# Fitting a minibinder to an ArsR-type protein

The surface this binder covers is mostly helical, with hydrophobic side chains set among charged ones. It belongs to the target, an HTH arsR-type domain-containing protein from Candidatus Marsarchaeota group 1. All structures and outcomes here are computed predictions, untested by experiment.

Target sequence: MFGETQREILGVLSQEQERRILLYLVERSSCTQKELVKYTGVSASTINSHMKRLIDARLVNAKREAQFVRYELAVEKERVLKLLIIQEFGKGLQKLYPK

Starting binder sequence: DEEIEEQAERLVKEVKSLFDYLASSSSEEDQEFISDFYDFAKEFLSFIKEIARRKDDDDDDDDDDDEERLEKKAKKIQKKMQKLADDFWEDDDD

The two are predicted to dock like this:
Amino acid sequence: MFGETQREILGVLSQEQERRILLYLVERSSCTQKELVKYTGVSASTINSHMKRLIDARLVNAKREAQFVRYELAVEKERVLKLLIIQEFGKGLQKLYPK
Amino acid sequence: DEEIEEQAERLVKEVKSLFDYLASSSSEEDQEFISDFYDFAKEFLSFIKEIARRKDDDDDDDDDDDEERLEKKAKKIQKKMQKLADDFWEDDDD
């Protein structure tokens, strides 16, 4: 019973890299793929996969600039922070009290 | 084996930085979330400390009274967490 609802809360951002990307955008308002590769240390292909998931979740928008794509938050940063807070406590609760 | 209390302190520390970012917003909607979350965090920490104290007990045959109380507290925490999540996702449709 508890696990299904908890999984829905935890499932919005299942990977640490997507959390890191969202926090990066909260702080910097926008970024490019190159900046994300440098920040996260993962491949451009992996970044594309993460950004597609975030765009599909309506958390990030992509804007085309001449030679590259720039990403920015699609929602207010405060909503992103609420999401991350809910997810951190959901993960902590499941780890500390898995029933 | 990490101690439960140590895990809870790490969780609180990570969330505090996010909370500090949010607290600078001052919007009425954000203020309500902050208040609800603060109440939840206090209950969550109280629950974790109680679990940690029970593990340090010399007497492992503590009665069903303590287990029943812990179960009720866990259900209350789970219900509050569910409400926070439901309120967040409902905003998504508007």

The 94-residue binder has three helices and initially lies mainly along the target's stretch from E78 to K99. Each trial edits the running best, beginning with the starting design. Edited positions always belong to the binder.

## Trial 1

Assume A to K at position 41 and Q to K at position 82 are introduced. Is binding predicted to drop?

No, it is predicted to stay level, and the starting design stays. Position 41, in helix 2, gives up its contact with target F89, while the lysine at 82, in helix 3, only grazes target M1. Neither new charge finds a steady partner.

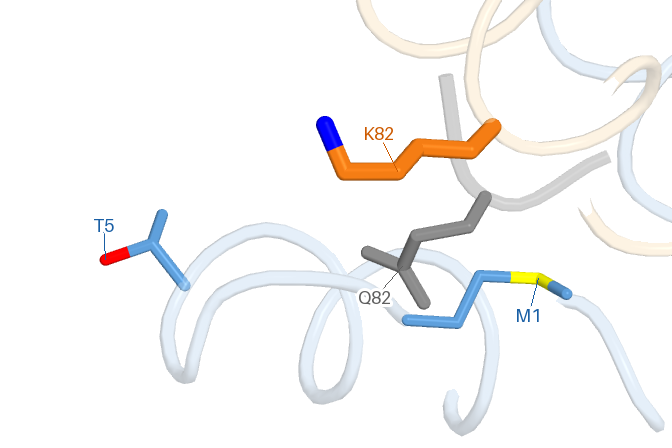
Q to K at position 82 near target M1 and T5, with the old side chain gray, the new one orange and target residues blue. Dashes in these pictures mark polar contacts in a single prediction; a bond that most other predictions lack is treated as absent in the text.

## Trial 2

With F to V at position 88 and D to L at position 92, is the variant predicted to retain, exceed or fall short of the running best's binding?

It is predicted to exceed it, and both edits carry forward. The valine, in helix 3, keeps contact with target K82, L83 and I86 but leaves R79. In the tail loop, leucine trades a salt bridge with target R79 for packing against V75, R79 and L83. Covering this hydrophobic patch may be worth more than the charge pair.

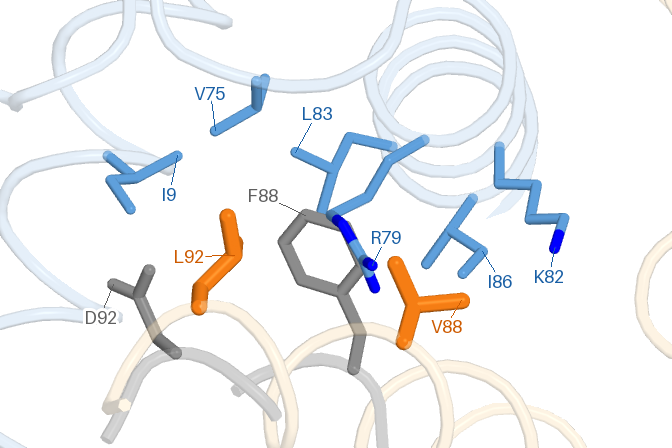
F to V at position 88 and D to L at position 92, with target V75, R79, K82, L83 and I86.

## Trial 3

Do Q to M at position 7 and F to I at position 33 together favour or disfavour predicted binding?

They strongly disfavour it and are dropped. In the running best, binder Q7 in helix 1 rests on target L96, and binder F33 in helix 2 on target K82 and I86. Losing the ring may matter, but the variant cannot be placed reliably, so the cause is uncertain.

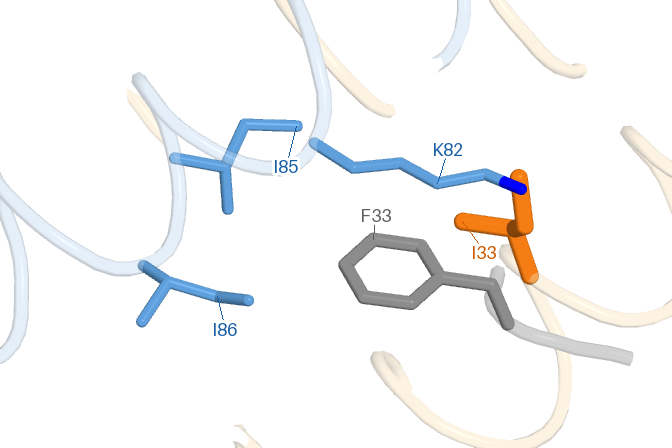
F to I at position 33, overlaid on the earlier pose, with target K82, I85 and I86.

## Trial 4

How do V to M at position 15, L to I at position 84 and V to I at position 88 alter the predicted interaction?

They diminish it and are discarded. Before the edits, binder V15 touches target I85 and F89, while positions 84 and 88 both border target I86. All three stay hydrophobic, so shape may be the problem, but the new pose is too uncertain to tell.

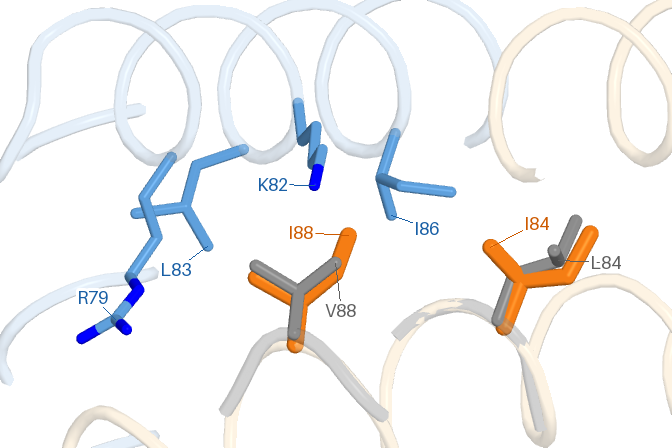
V to I at position 88 and L to I at position 84, with target R79, K82, L83 and I86.

## Trial 5

True or false: with A to M at position 8, M to L at position 81 and W to V at position 89, the binder is predicted to bind less tightly.

False; it is predicted to bind more tightly, and all three edits are kept. Position 8 loses its faint touch on target L96, and 81 stays on target I86 and F89. At 89, valine keeps target Q6 and I9 but releases F2, L10 and L83. These reduced contacts do not explain the gain.

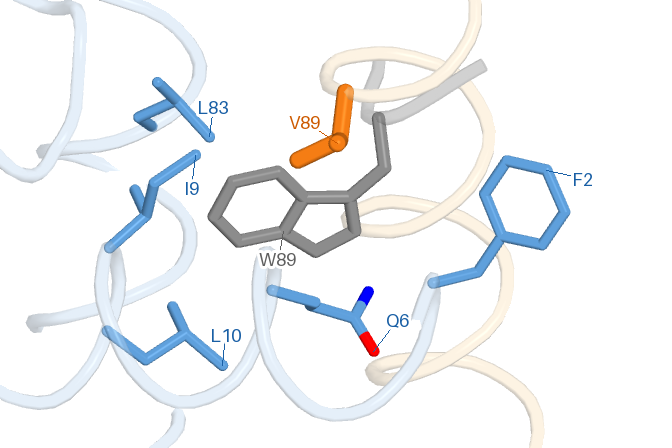
W to V at position 89, with target F2, Q6, I9, L10 and L83.

## Trial 6

Assume E to D at position 29 and D to K at position 30 are introduced. Is binding predicted to drop?

No, it is predicted to hold steady, and the running best stands. Position 29 no longer puts a negative charge near target E76. Position 30 swaps a salt bridge with target K82 for one with E78. With opposite charges nearby, this spot in helix 2 can apparently pair either way.

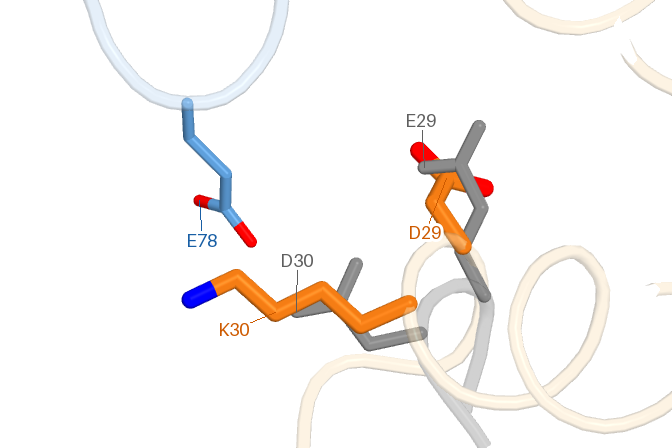
D to K at position 30 and E to D at position 29 near target E78, with the old binder overlaid on the new pose.

## Trial 7

With D to K at position 30 and D to A at position 91, is the variant predicted to retain, exceed or fall short of the running best's binding?

It is predicted to fall far short and is set aside, with no dependable pose. The edits remove aspartates that pair with target K82 and R79, respectively. Since lysine at 30 is tolerated in trial 6, suspicion falls on losing binder D91, or on the combination.

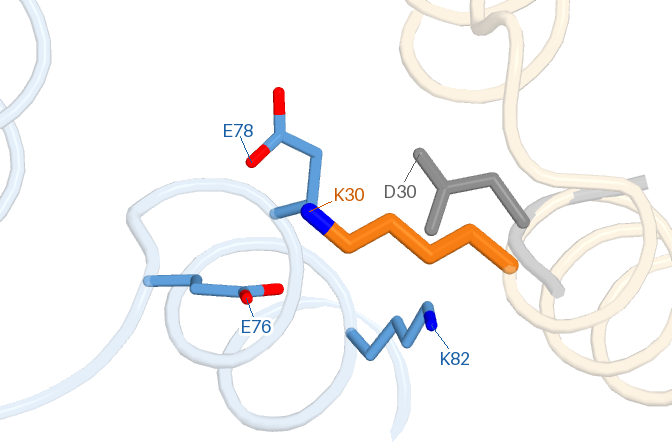
D to K at position 30, overlaid on the earlier pose, with target E76, E78 and K82.

## Trial 8

Do Q to I at position 78 and Q to H at position 82 together favour or disfavour predicted binding?

They do neither and are not kept. Isoleucine meets target L93 as glutamine does, and histidine turns a glancing contact with target Q6 into a hydrogen bond involving the backbone. These helix 3 positions seem permissive.

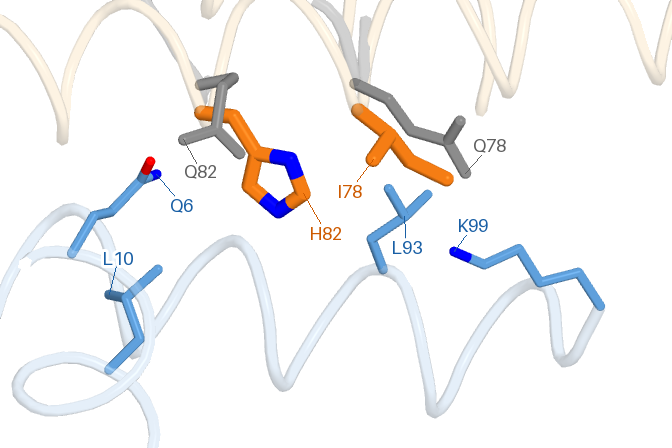
Q to I at position 78 and Q to H at position 82, with target Q6, L10, L93 and K99.

## Trial 9

How do Q to A at position 7 and L to P at position 70 alter the predicted interaction?

They weaken it, and neither is kept. Position 7 still touches target L96, and 70 still touches target Y97, so the contacts offer little explanation. Proline lacks a backbone amide hydrogen and may unsettle helix 3.

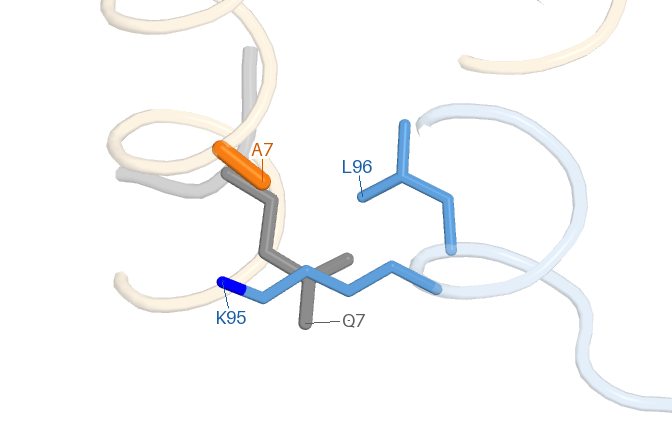
Q to A at position 7, with target K95 and L96.

## Trial 10

True or false: with L to V at position 18 and F to E at position 47, the binder is predicted to bind less tightly.

True, predicted binding weakens, and the edits are dropped. Valine, in helix 1, keeps target L81 and I85. Glutamate, in helix 2, hydrogen-bonds to target Y97 but loses the phenylalanine's contact with L93. A charge may be a poor replacement for a ring on this hydrophobic stretch.

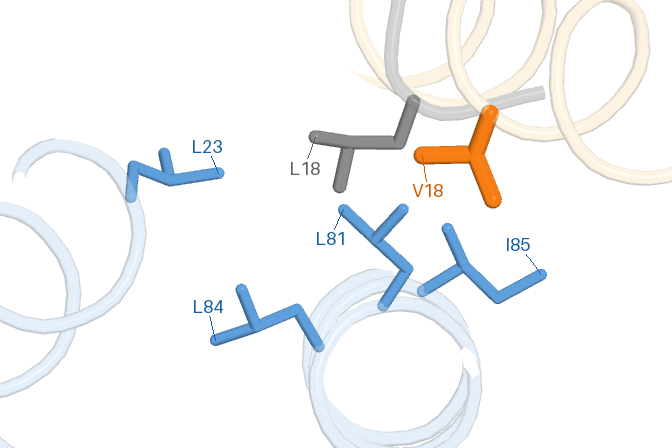
L to V at position 18, with target L23, L81, L84 and I85.

## Trial 11

Assume L to D at position 81 and L to I at position 92 are introduced. Is binding predicted to drop?

No, it is predicted to stay about the same, and the running best remains. Aspartate only skims target I86, F89 and G90, where leucine sits against the first two. Isoleucine keeps target V75 but leaves R79. The contacts do not show why these losses are tolerated.

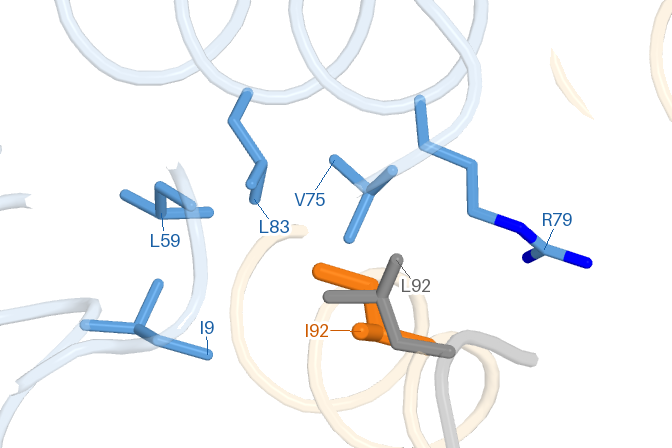
L to I at position 92, with target V75, R79 and L83.

## Trial 12

With E to R at position 14 and F to Y at position 33, is the variant predicted to retain, exceed or fall short of the running best's binding?

It is predicted to retain it, so nothing carries forward. Arginine replaces a like-charge encounter with target E88 with a salt bridge, but approaches the positive target R19 and K91, which may cancel the benefit. Tyrosine keeps a ring on target K82 while losing I86.

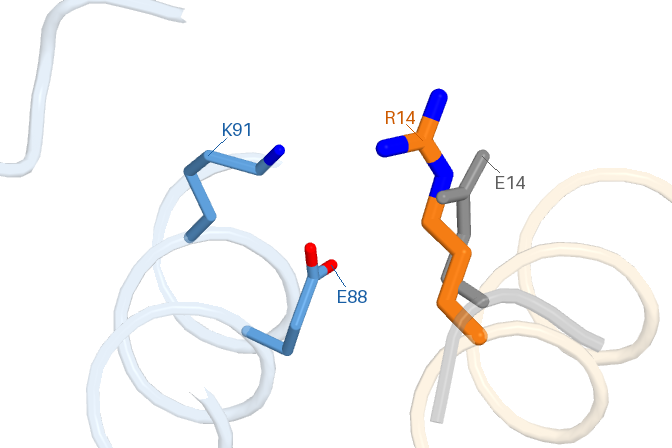
E to R at position 14, with target E88 and K91.

## Trial 13

Do L to H at position 11, L to A at position 18 and Q to Y at position 82 together favour or disfavour predicted binding?

They do neither, leaving the running best in place. Histidine keeps target E88 and F89, adding G92 and a hydrogen bond to E88. Tyrosine reaches target M1 and F2. Alanine still meets target L81 and I85, suggesting that a smaller residue at 18 does not alone explain trial 10.

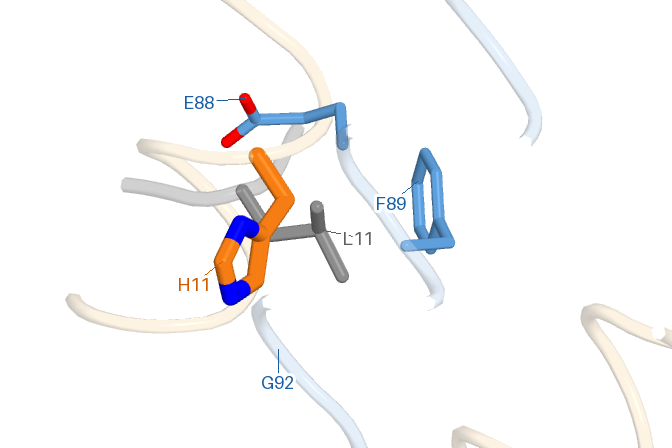
L to H at position 11, with target E88, F89 and G92.

## Trial 14

How do D to N at position 30, A to P at position 85 and L to K at position 92 alter the predicted interaction?

They sharply diminish it and are discarded. No trustworthy pose emerges, and each edit is suspect. Asparagine removes the charge paired with target K82, proline interrupts helix 3 beside target I86, and lysine puts a positive charge where leucine lies against target V75 and R79.

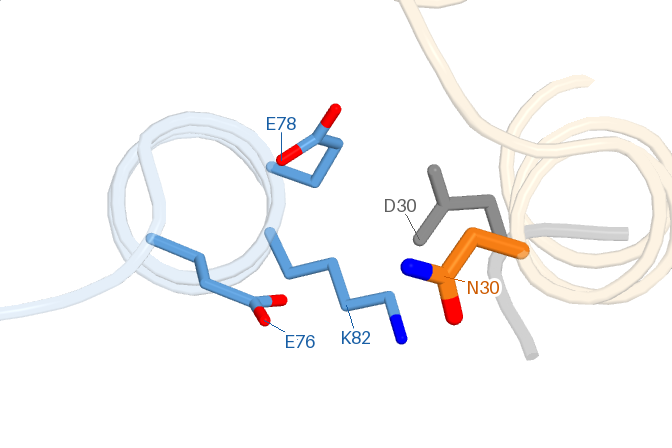
D to N at position 30, with target E76, E78 and K82.

## Trial 15

True or false: with V to L at position 89 and D to F at position 93, the binder is predicted to bind less tightly.

False; it is predicted to bind far more tightly, and this becomes the running best. Leucine keeps target Q6 and I9 and extends to L83. In the tail, where aspartate only brushes target F2 and R58, phenylalanine settles against T5, I9, R58 and V75. Together they probably bury more of this largely hydrophobic patch.

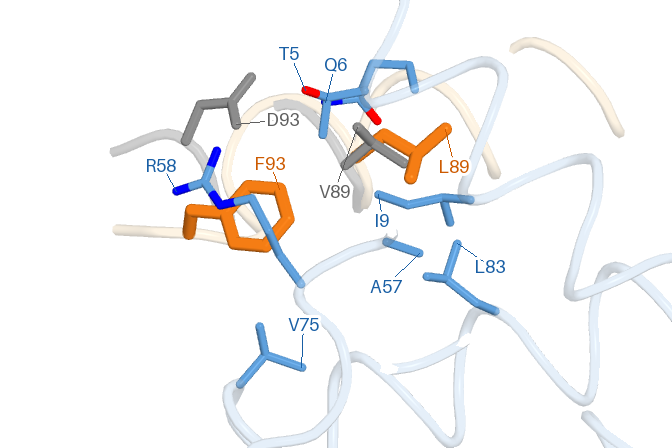
V to L at position 89 and D to F at position 93, with target T5, Q6, I9, R58, V75 and L83.

## Trial 16

Assume F to L at position 37 and A to Q at position 85 are introduced. Is binding predicted to drop?

No, it is predicted to rise, and both edits are kept. Leucine, in helix 2, preserves contact with target I85 and F89. The longer glutamine keeps target I86 and also reaches L10. That reach may help, though the edits are not tested separately.

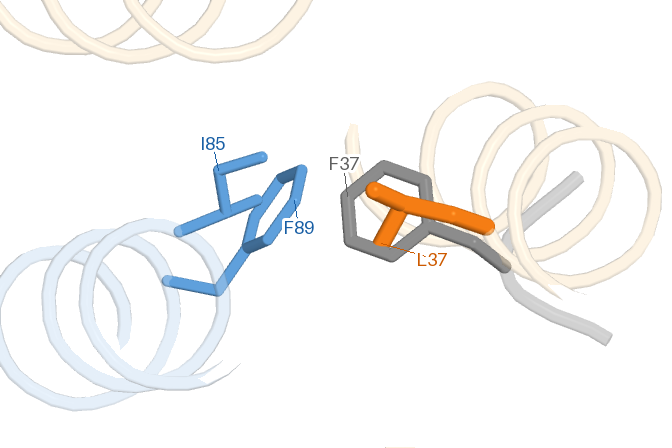
F to L at position 37, with target I85 and F89.

## Trial 17

With L to V at position 11, L to T at position 18 and F to N at position 93, is the variant predicted to retain, exceed or fall short of the running best's binding?

It is predicted to fall far short and is dropped. Position 11 shifts from target E88 and G92 to F89, and 18 trades target L23 and L84 for L81. The small, polar asparagine leaves target T5, I9, R58 and V75, merely grazing F2. Uncovering that patch is a likely cost, consistent with trial 15.

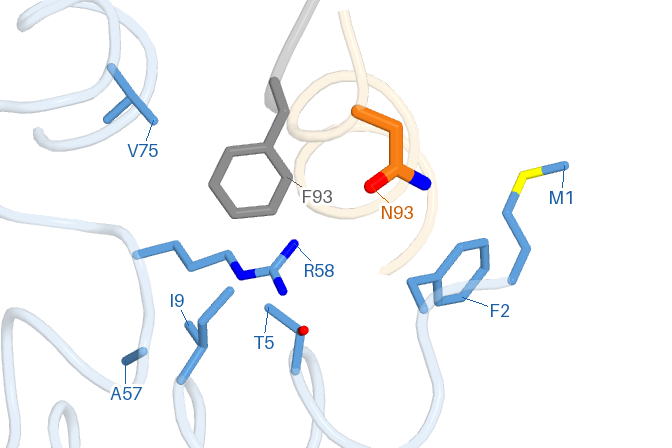
F to N at position 93, with target F2, T5, I9, R58 and V75.

## Trial 18

Do Q to E at position 7, S to N at position 25 and D to W at position 94 together favour or disfavour predicted binding?

They disfavour it and are not kept. Glutamate adds a salt bridge with target K95, asparagine only skirts target K77 and E78, and tryptophan keeps the backbone hydrogen bond to target R79 without new packing. Elsewhere, binder Y21 leaves target E27, but the contacts give no clear cause.

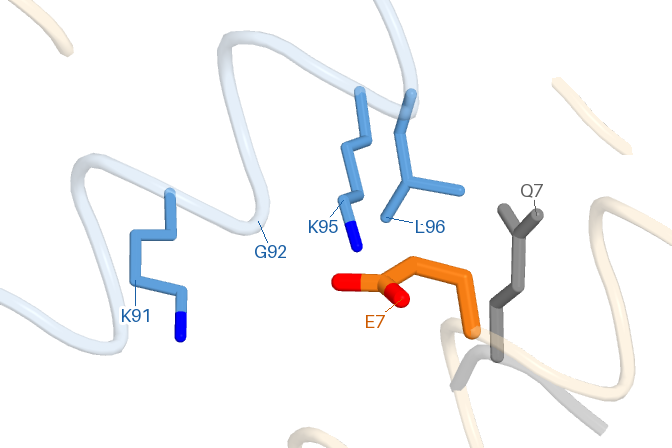
Q to E at position 7, with target K95 and L96.

## Trial 19

How do V to I at position 15 and L to I at position 22 alter the predicted interaction?

They diminish it, and the running best stands. Position 15 stays on target F89, but 22 loses target E78, L81 and K82 and just grazes I85. Isoleucine branches closer to the backbone than leucine and may fit this part of helix 1 poorly.

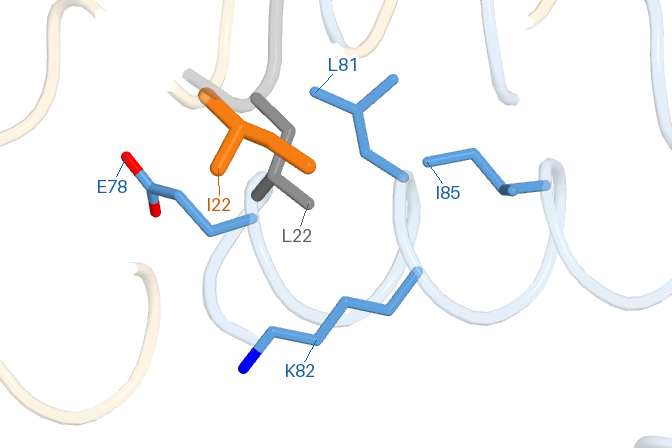
L to I at position 22, with target E78, L81, K82 and I85.

## The resulting design

The overall best comes from trial 16 and carries the edits of trials 2, 5, 15 and 16. It is predicted to bind far better than the start, with a confidently modelled interface.

Final binder sequence: DEEIEEQMERLVKEVKSLFDYLASSSSEEDQEFISDLYDFAKEFLSFIKEIARRKDDDDDDDDDDDEERLEKKAKKIQKKLQKLQDDVLEDLFD

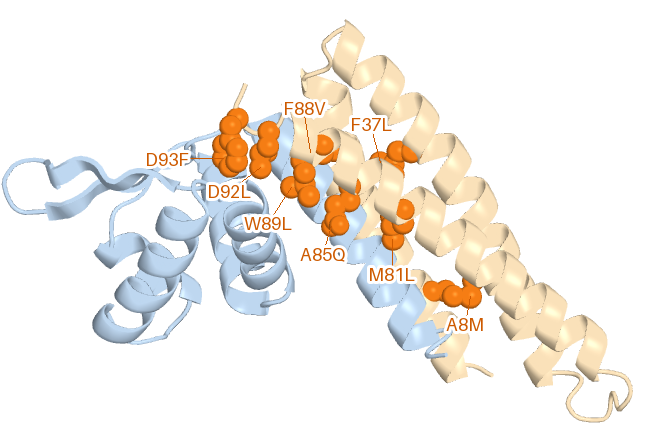
The whole final complex, with the target pale blue, the binder pale orange and side chains that differ from the start as orange spheres.

## What this target wants

The predictions favour a hydrophobic face along target L81 to Y97, supplied by binder L18, L22, L37 and the phenylalanines at 33, 40, 44 and 47. They also favour covering the patch around target I9, V75 and L83, with valine at binder position 88, leucines at 89 and 92, and phenylalanine at 93. Glutamine at 85 extends the contact to target L10.

At the charged edge, the favoured design keeps binder D30 beside target K82 and binder D91 beside target R79. New salt bridges at 7, 14 and 30 bring no net predicted gain, and position 82 accepts varied side chains.

The predictions argue against proline in helix 3, a charge at 47, lysine at 92, a small polar residue at 93, isoleucine at 22 or 33, larger residues at 15 and replacing glutamine at 7. Because every edit comes with others, each of these preferences remains an inference.